Minibinder variants against a Bacillaceae ABM domain-containing protein

The starting design was an 86-residue helical minibinder that lay across the helices and strands of its target, an ABM domain-containing protein from Bacillaceae. Every structure and binding outcome described here was predicted by computation, and none was measured.

Target sequence: MLIIHAKSFVKPEFKEEYLEKVNVMIAGSRKEEGNVSYSLFQDTENENAFMMVEVWRDAEAVALHEKSDHFVQFVTNAKEFFSAPLELKVFAGEEAKLS

Starting binder sequence: GPGLSKAKIKKHRDRADRVADKARGLGWDLQPVIQFTIALYMAYDSHEPKLLELVTRMEAAVNGGDKAAYQAVAVDVLAEWFEVNQ

This is the structural model for those sequences.
Amino acid sequence: MLIIHAKSFVKPEFKEEYLEKVNVMIAGSRKEEGNVSYSLFQDTENENAFMMVEVWRDAEAVALHEKSDHFVQFVTNAKEFFSAPLELKVFAGEEAKLS
Amino acid sequence: GPGLSKAKIKKHRDRADRVADKARGLGWDLQPVIQFTIALYMAYDSHEPKLLELVTRMEAAVNGGDKAAYQAVAVDVLAEWFEVNQ
Repeated sequence: MLIIHAKSFVKPEFKEEYLEKVNVMIAGSRKEEGNVSYSLFQDTENENAFMMVEVWRDAEAVALHEKSDHFVQFVTNAKEFFSAPLELKVFAGEEAKLS
Repeated sequence: GPGLSKAKIKKHRDRADRVADKARGLGWDLQPVIQFTIALYMAYDSHEPKLLELVTRMEAAVNGGDKAAYQAVAVDVLAEWFEVNQ
């Protein structure tokens, strides 16, 4: 599995539009066969910072996601919304079984 | 400024896809290619020379087996975009 943490810093004046647009991206991403999960979280210490936590079955699933209309449309428009560079981390592995 | 045309985006994306296929075959992580693809969709026309440089460096790295050169491409991509967009 691939796990992606994508942290976005959003301009306050664009936050409502960002949330509207990102909901379209979330809905599209969750319909992809290779998507295990796709959820947005808000930083409780910075109301304008958001983390997308994504789980994909493999690297091919991520490659297909980056070609999807909902991804391309969102990222193309997102340069208007962001106040700082996107912070991206990619992890590879499997869910650990505890007990 | 204006964003890249759809044709220019496709051109650079097709090259990045081939890099991703090779990196996956080498067992290398995909973070540099993912960051490049995001930068590509966020780019203005003025960024195209830098995008061309980056994708060319990634290609040379995967073709030459140079993992460190491949990973180095990710380091400054998005920061430079925000320096231009302020």

The binder's second helix supplied most of the interface. Its Gln31 hydrogen-bonded to a target strand at Leu88, Ile34 and Ile38 met mostly hydrophobic surface, and Tyr41 rested against target Phe71, Val72 and Val75. On one flank, Asp17 of the first helix formed a salt bridge with target Lys67. On the other, the fourth helix covered the target loop around Pro85 and Leu86. Each round made one or two substitutions in the current lead, the best design up to that point, and was judged against it.

Round 1 made I38A, shortening a second-helix residue that touched target Leu86. Predicted binding was weaker than for the starting design. The variant could not be placed on the target with confidence, so its contacts were uncertain, but alanine was probably too small to cover this hydrophobic patch.

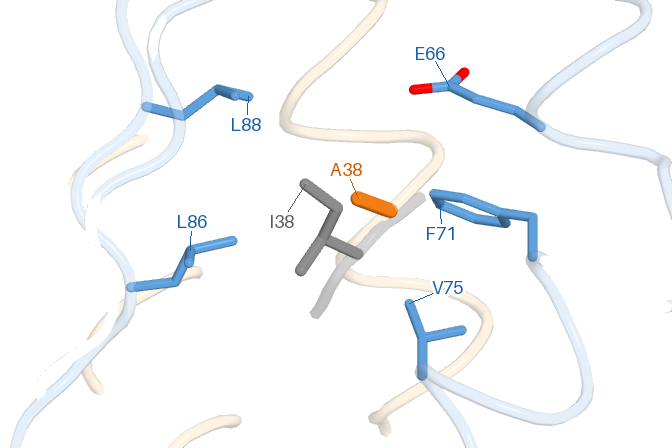
I38A near target Phe71, Val75, Leu86 and Leu88, with the old side chain in gray, the new one in orange and target residues in blue. Dashes in these pictures mark polar contacts in a single prediction; the text follows the consensus of the predictions, so the two can differ.

In round 2, M42R replaced a second-helix methionine lying against target Lys79 and Phe82. The substitution was predicted to be deleterious, and the starting design was retained. No reliable binding arrangement emerged. A positive charge may have been unwelcome where a nonpolar side chain had pressed against a lysine.

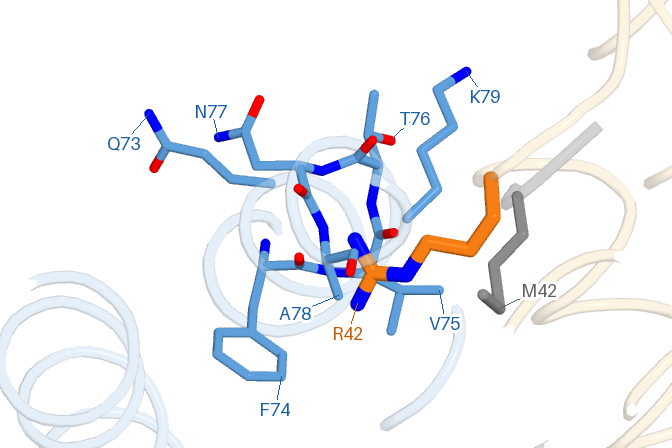
M42R, with the variant superimposed on the earlier pose, near target Val75, Ala78 and Lys79.

Round 3 combined T37K/L78D. Thr37, in the second helix, had touched target Glu66, and Leu78, in the fourth, had touched target Leu86. Predicted binding was much stronger, and the variant became the current lead. Lys37 formed a salt bridge with Glu66, while Asp78 had no lasting contact. The binder shifted, bringing Trp81 onto target Leu86 and letting Tyr41 hydrogen-bond to the Glu66 backbone. The backbone of binder Val84 replaced that of Ala43 in bonding to target Lys79. The new charge pair was a plausible contributor, though neither substitution was tested alone.

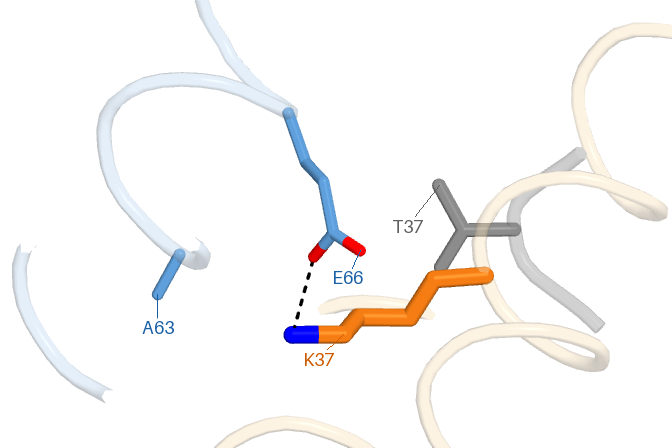
T37K beside target Ala63 and Glu66.

Round 4 tried N85Q in the fourth helix, where the asparagine rested on target Pro85. It was predicted to be beneficial and was carried forward. Gln85 kept that contact, reached target Leu86 and hydrogen-bonded to its backbone, while binder Trp81 gained contact with target Leu88. The extra methylene likely brought the amide within reach of the loop's main chain.

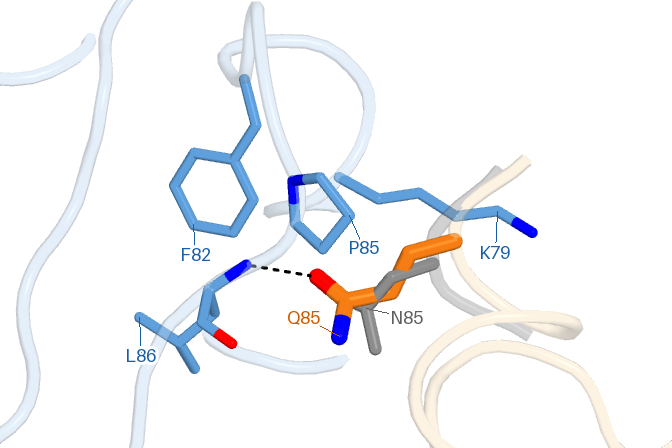
N85Q with target Lys79, Phe82, Pro85 and Leu86.

Two aromatic residues changed in round 5, Y41T/W81H. Tyr41 had bonded to the target's Glu66 backbone and touched Phe71, Val72 and Val75, while Trp81 had covered target Leu86 and Leu88 and bonded to the Leu86 backbone. Predicted binding was far weaker. Thr41 reached only the two valines and His81 only Leu86, and both hydrogen bonds disappeared. Reduced hydrophobic coverage probably mattered, but the cost could not be divided between the sites.

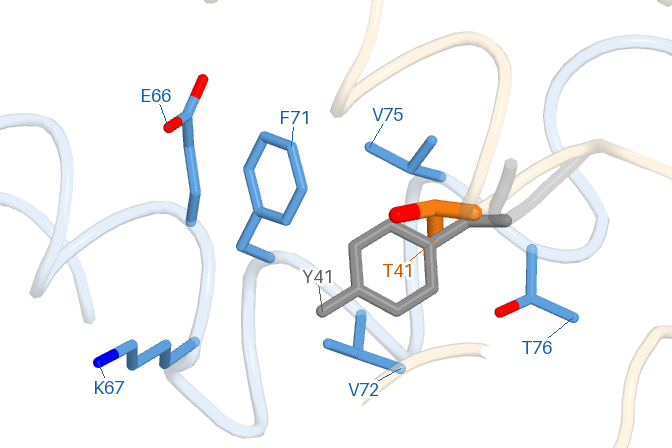
Y41T facing target Glu66, Phe71, Val72 and Val75.

Round 6 made W81F alone, again replacing the tryptophan over target Leu86 and Leu88. Predicted binding was stronger, making this the current lead. Phe81 touched both leucines without the hydrogen bond. Elsewhere, binder Leu30 met target Leu2, Ile38 traded target Val75 for Leu88, and Met42 picked up Val75. A well-fitting nonpolar ring apparently counted for more here than the indole's hydrogen bond.

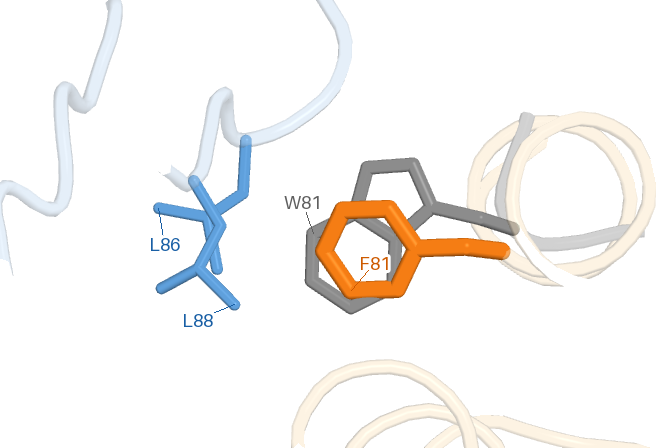
W81F over target Leu86 and Leu88.

Round 7 introduced F82N at the neighboring binder position, whose ring lay on target Pro85. The substitution was predicted to be neutral and was not kept. Asn82 still touched the proline, suggesting that this contact did not need an aromatic ring.

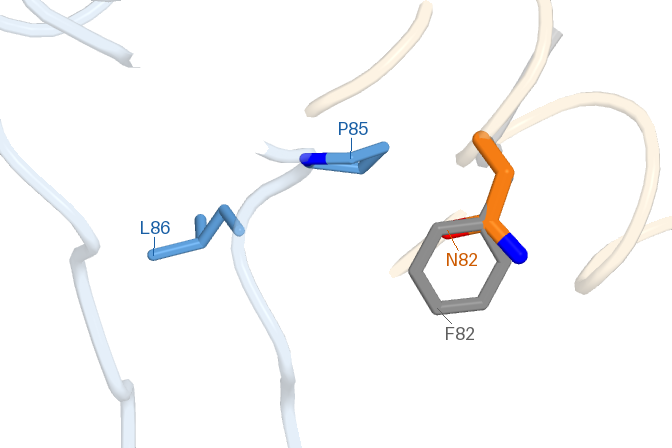
F82N next to target Pro85 and Leu86.

In round 8, D17Q/I34W altered the aspartate paired with target Lys67 and the second-helix isoleucine between target Val62 and Val90. The pair was predicted to be strongly deleterious. Gln17 lost the salt bridge and only grazed target Ala63 and Glu66. Trp34 kept both valines and added target Ile4, Glu66, Phe71 and Leu88, while binder Leu30 left target Leu2. The lost charge pair, crowding by the indole, or both may have outweighed the wider contact.

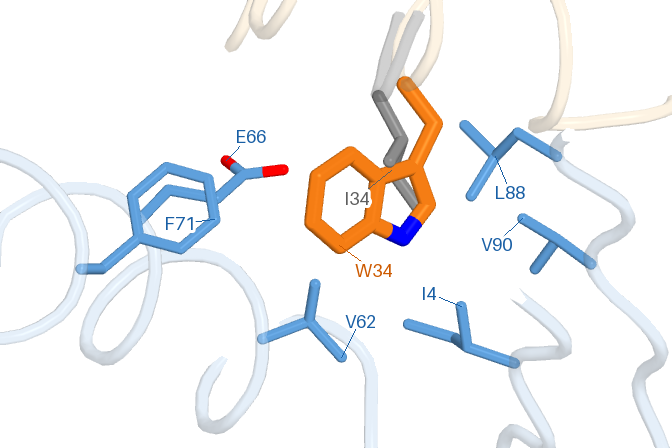
I34W among target Ile4, Val62, Glu66, Phe71, Leu88 and Val90.

Round 9 tested Q31I. The glutamine lay along target Lys89 and Val90 and hydrogen-bonded to the backbone of Leu88 and Val90. Predicted binding became much weaker. Ile31 touched only Val90, and binder Leu30 lost target Leu2. An exposed strand backbone offers polar groups that an amide can satisfy and a hydrocarbon cannot, which likely explained the loss.

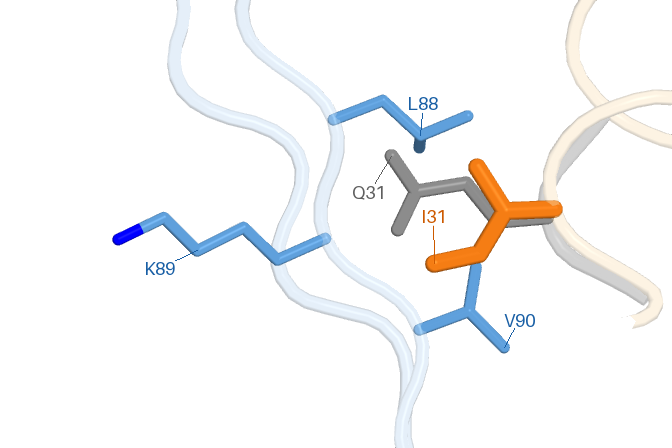
Q31I along target Leu88, Lys89 and Val90.

Round 10 applied K37L to the lysine that formed a salt bridge with target Glu66. The result was weaker predicted binding. Leu37 still lay against the glutamate but could not pair with it, implying that the lysine's charge contributed beyond simple packing.

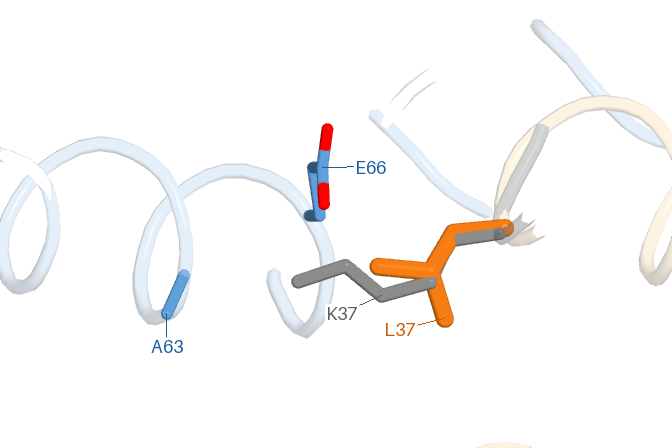
K37L beside target Ala63 and Glu66.

Round 11 placed Q86D at the binder's C-terminus, where the glutamine only brushed target Lys79. This was predicted to be highly deleterious. Asp86 found no steady partner, and the binder moved, losing the Gln31 hydrogen bonds to the target strand and the Leu30 contact with target Leu2. Those distant losses may account for the drop, but the local contacts did not explain the movement.

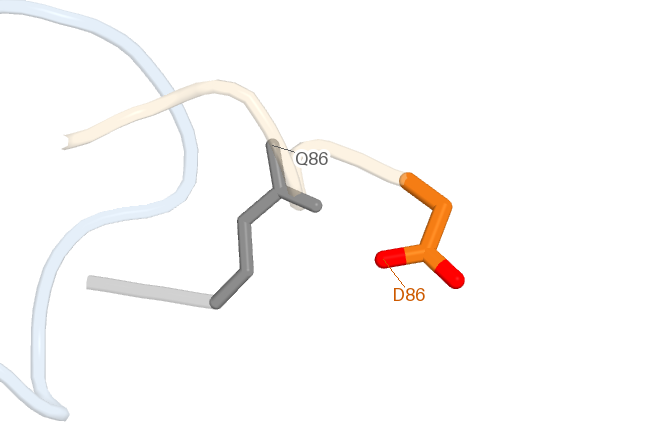
Q86D, with the old binder superimposed on the new pose and no target residue near enough to draw.

In round 12, F82K put a charged side chain in place of the binder ring on target Pro85. Predicted binding was essentially unchanged, and the current lead stood. Lys82 maintained the contact, presumably through its aliphatic stem, in keeping with the earlier tolerance of asparagine.

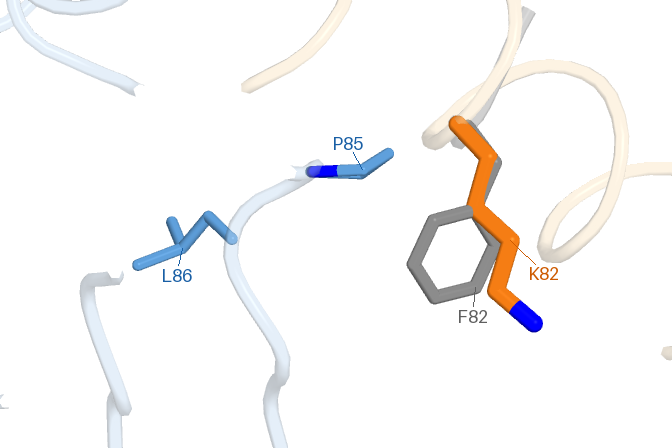
F82K next to target Pro85 and Leu86.

Round 13 made Q31S, exchanging the glutamine bonded to the target's Leu88 and Val90 backbone for a small polar residue. Predicted binding was weaker. Ser31 touched Val90 but made neither hydrogen bond. Taken with the isoleucine variant, this suggested that the position needed length as well as polarity.

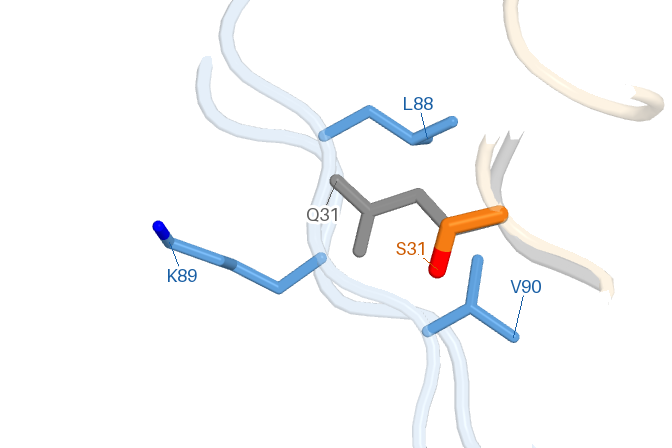
Q31S along target Leu88, Lys89 and Val90.

Round 14 paired Y44E/F82N. Tyr44, in a binder loop, skimmed target Lys79, and binder Phe82 rested on target Pro85. Together the substitutions were predicted to be neutral, and neither was adopted. Glu44 made only glancing contact with Lys79, with no salt bridge, and Asn82 lightly met target Pro85 and Leu86. Both positions seemed peripheral.

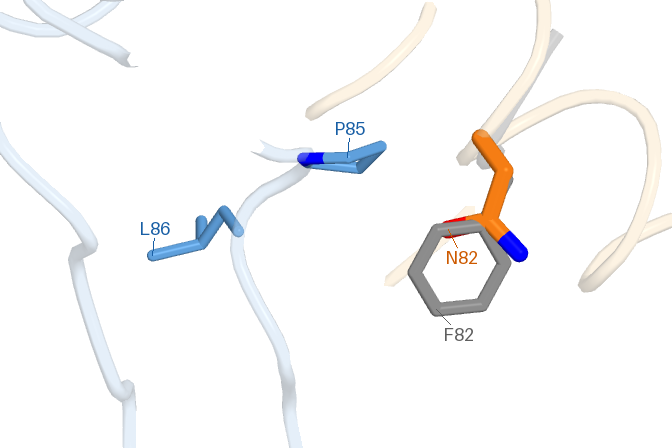
F82N, from the Y44E/F82N pair, near target Pro85 and Leu86.

Round 15 tried M42F. The methionine touched target Val75 and Lys79, and its backbone hydrogen-bonded to that lysine. Predicted binding stayed about the same, so methionine remained. Phe42 preserved these interactions and added target Leu86, but binder Tyr41 lost its bond to target Glu66 and its contact with Phe71. The gain and the losses may have canceled.

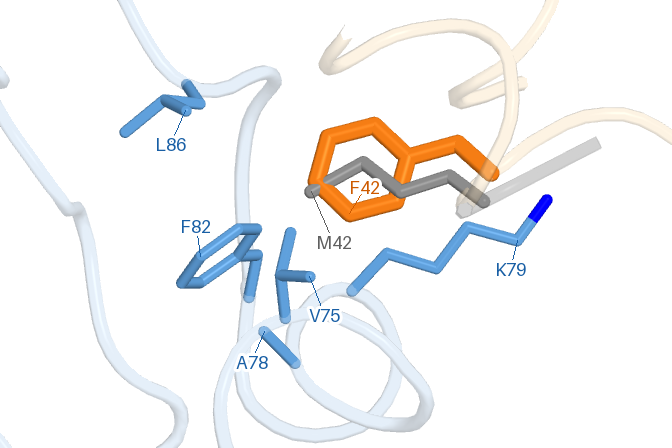
M42F with target Val75, Ala78, Lys79, Phe82 and Leu86.

In round 16, Y44R replaced the loop tyrosine at the fringe of target Lys79. It was predicted to be neutral and was set aside. Arg44 brought a positive charge close to the lysine without evident penalty, perhaps because water screens flexible charges at the rim of an interface.

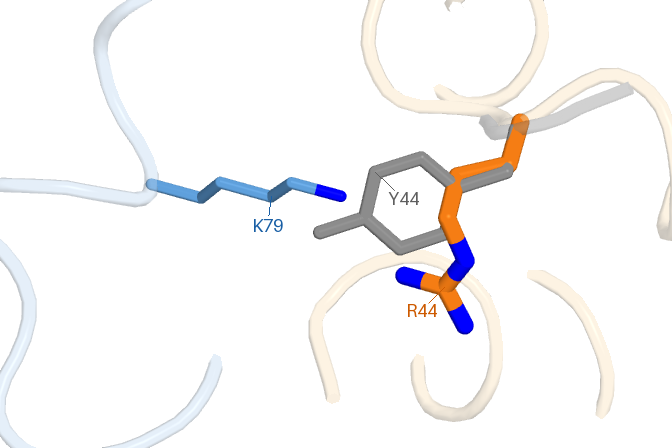
Y44R near target Lys79.

Round 17 made L30Y, enlarging the second-helix residue that touched target Leu2. The variant showed weaker predicted binding. Tyr30 reached target Ala59 as well as Leu2, but along the helix Ile34 lost target Val62, Ile38 lost target Leu88, and Met42 lost its backbone bond to target Lys79. The bulkier ring probably disturbed how the helix was seated.

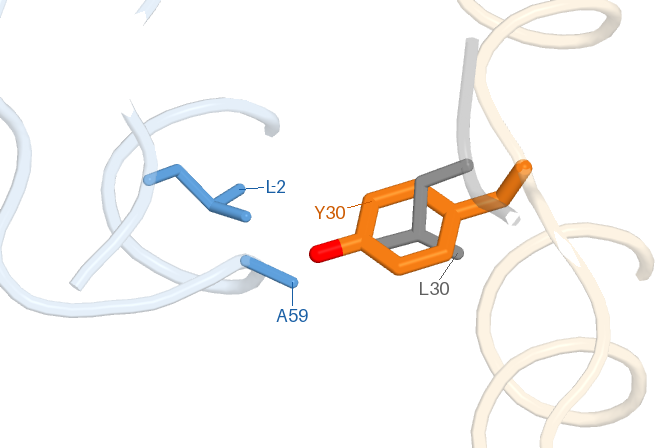
L30Y beside target Leu2 and Ala59.

Round 18 tested I38W, at the isoleucine now resting on target Leu88. Predicted binding was comparable, and the current lead was retained. Trp38 spread over target Phe71, Val75, Leu86 and Leu88, while binder Met42 lost Val75 and Tyr44 settled against target Lys79. Given the alanine result, this site seemed to need some hydrophobic bulk but to gain little from more.

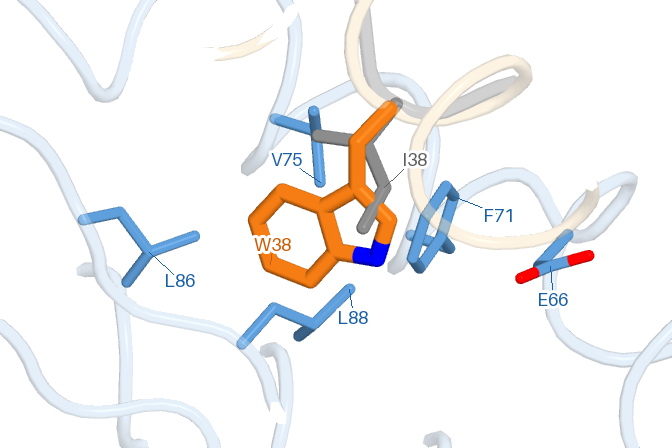
I38W among target Phe71, Val75, Leu86 and Leu88.

Round 19 combined D17A/K37H, changing the binder residues that formed salt bridges with target Lys67 and Glu66, respectively. The combination was predicted to be deleterious. Ala17 had no persistent contact, and His37 touched Glu66 with a hydrogen bond in place of the salt bridge. A mostly uncharged histidine likely could not make up for the lost charge pairs, although each substitution's share was unresolved.

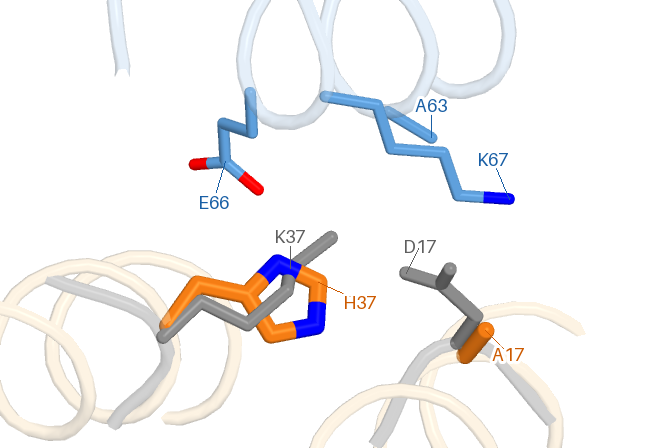
K37H and D17A facing target Ala63, Glu66 and Lys67.

The best design overall was the one from round 6, carrying T37K/L78D/W81F/N85Q. Its predicted binding was much stronger than that of the starting design, and its interface was modeled with confidence.

Final binder sequence: GPGLSKAKIKKHRDRADRVADKARGLGWDLQPVIQFKIALYMAYDSHEPKLLELVTRMEAAVNGGDKAAYQAVAVDVDAEFFEVQQ

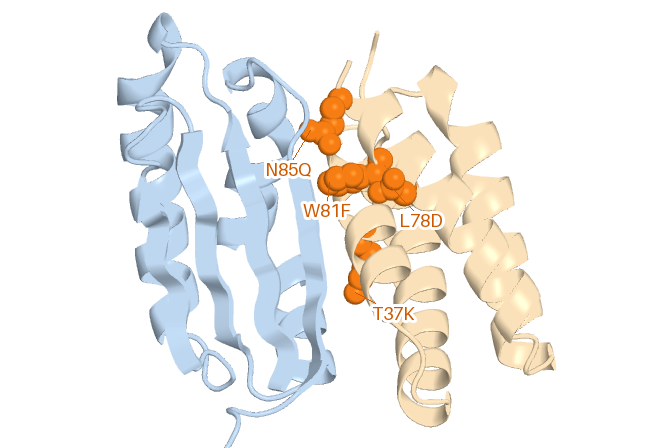
The whole final complex, with the target in pale blue, the binder in pale orange and the side chains changed by T37K/L78D/W81F/N85Q as orange spheres.

Against this target, the predictions favored a hydrophobic center bordered by well-placed polar groups. In the center, they favored phenylalanine at binder position 81 over target Leu86 and Leu88, and a substantial nonpolar side chain at 38 and 42. Tyr41 covered target Phe71, Val72 and Val75, and Ile34 covered target Val62 and Val90, though each was changed only alongside another residue. At the borders, glutamines at binder positions 31 and 85 had the reach to hydrogen-bond to the target backbone. Lys37 complemented target Glu66, and Asp17 complemented target Lys67, with less direct evidence for the latter.

The predictions disfavored removing the amide at binder position 31 or the charge at 37, shrinking 38 to alanine, and placing arginine at 42, tyrosine at 30 or aspartate at 86. Binder positions 44 and 82 tolerated every replacement tried. Larger aromatics along the second helix touched more of the target without improving predicted binding, so the models favored side chains that fit while preserving their neighbors' hydrogen bonds and salt bridges.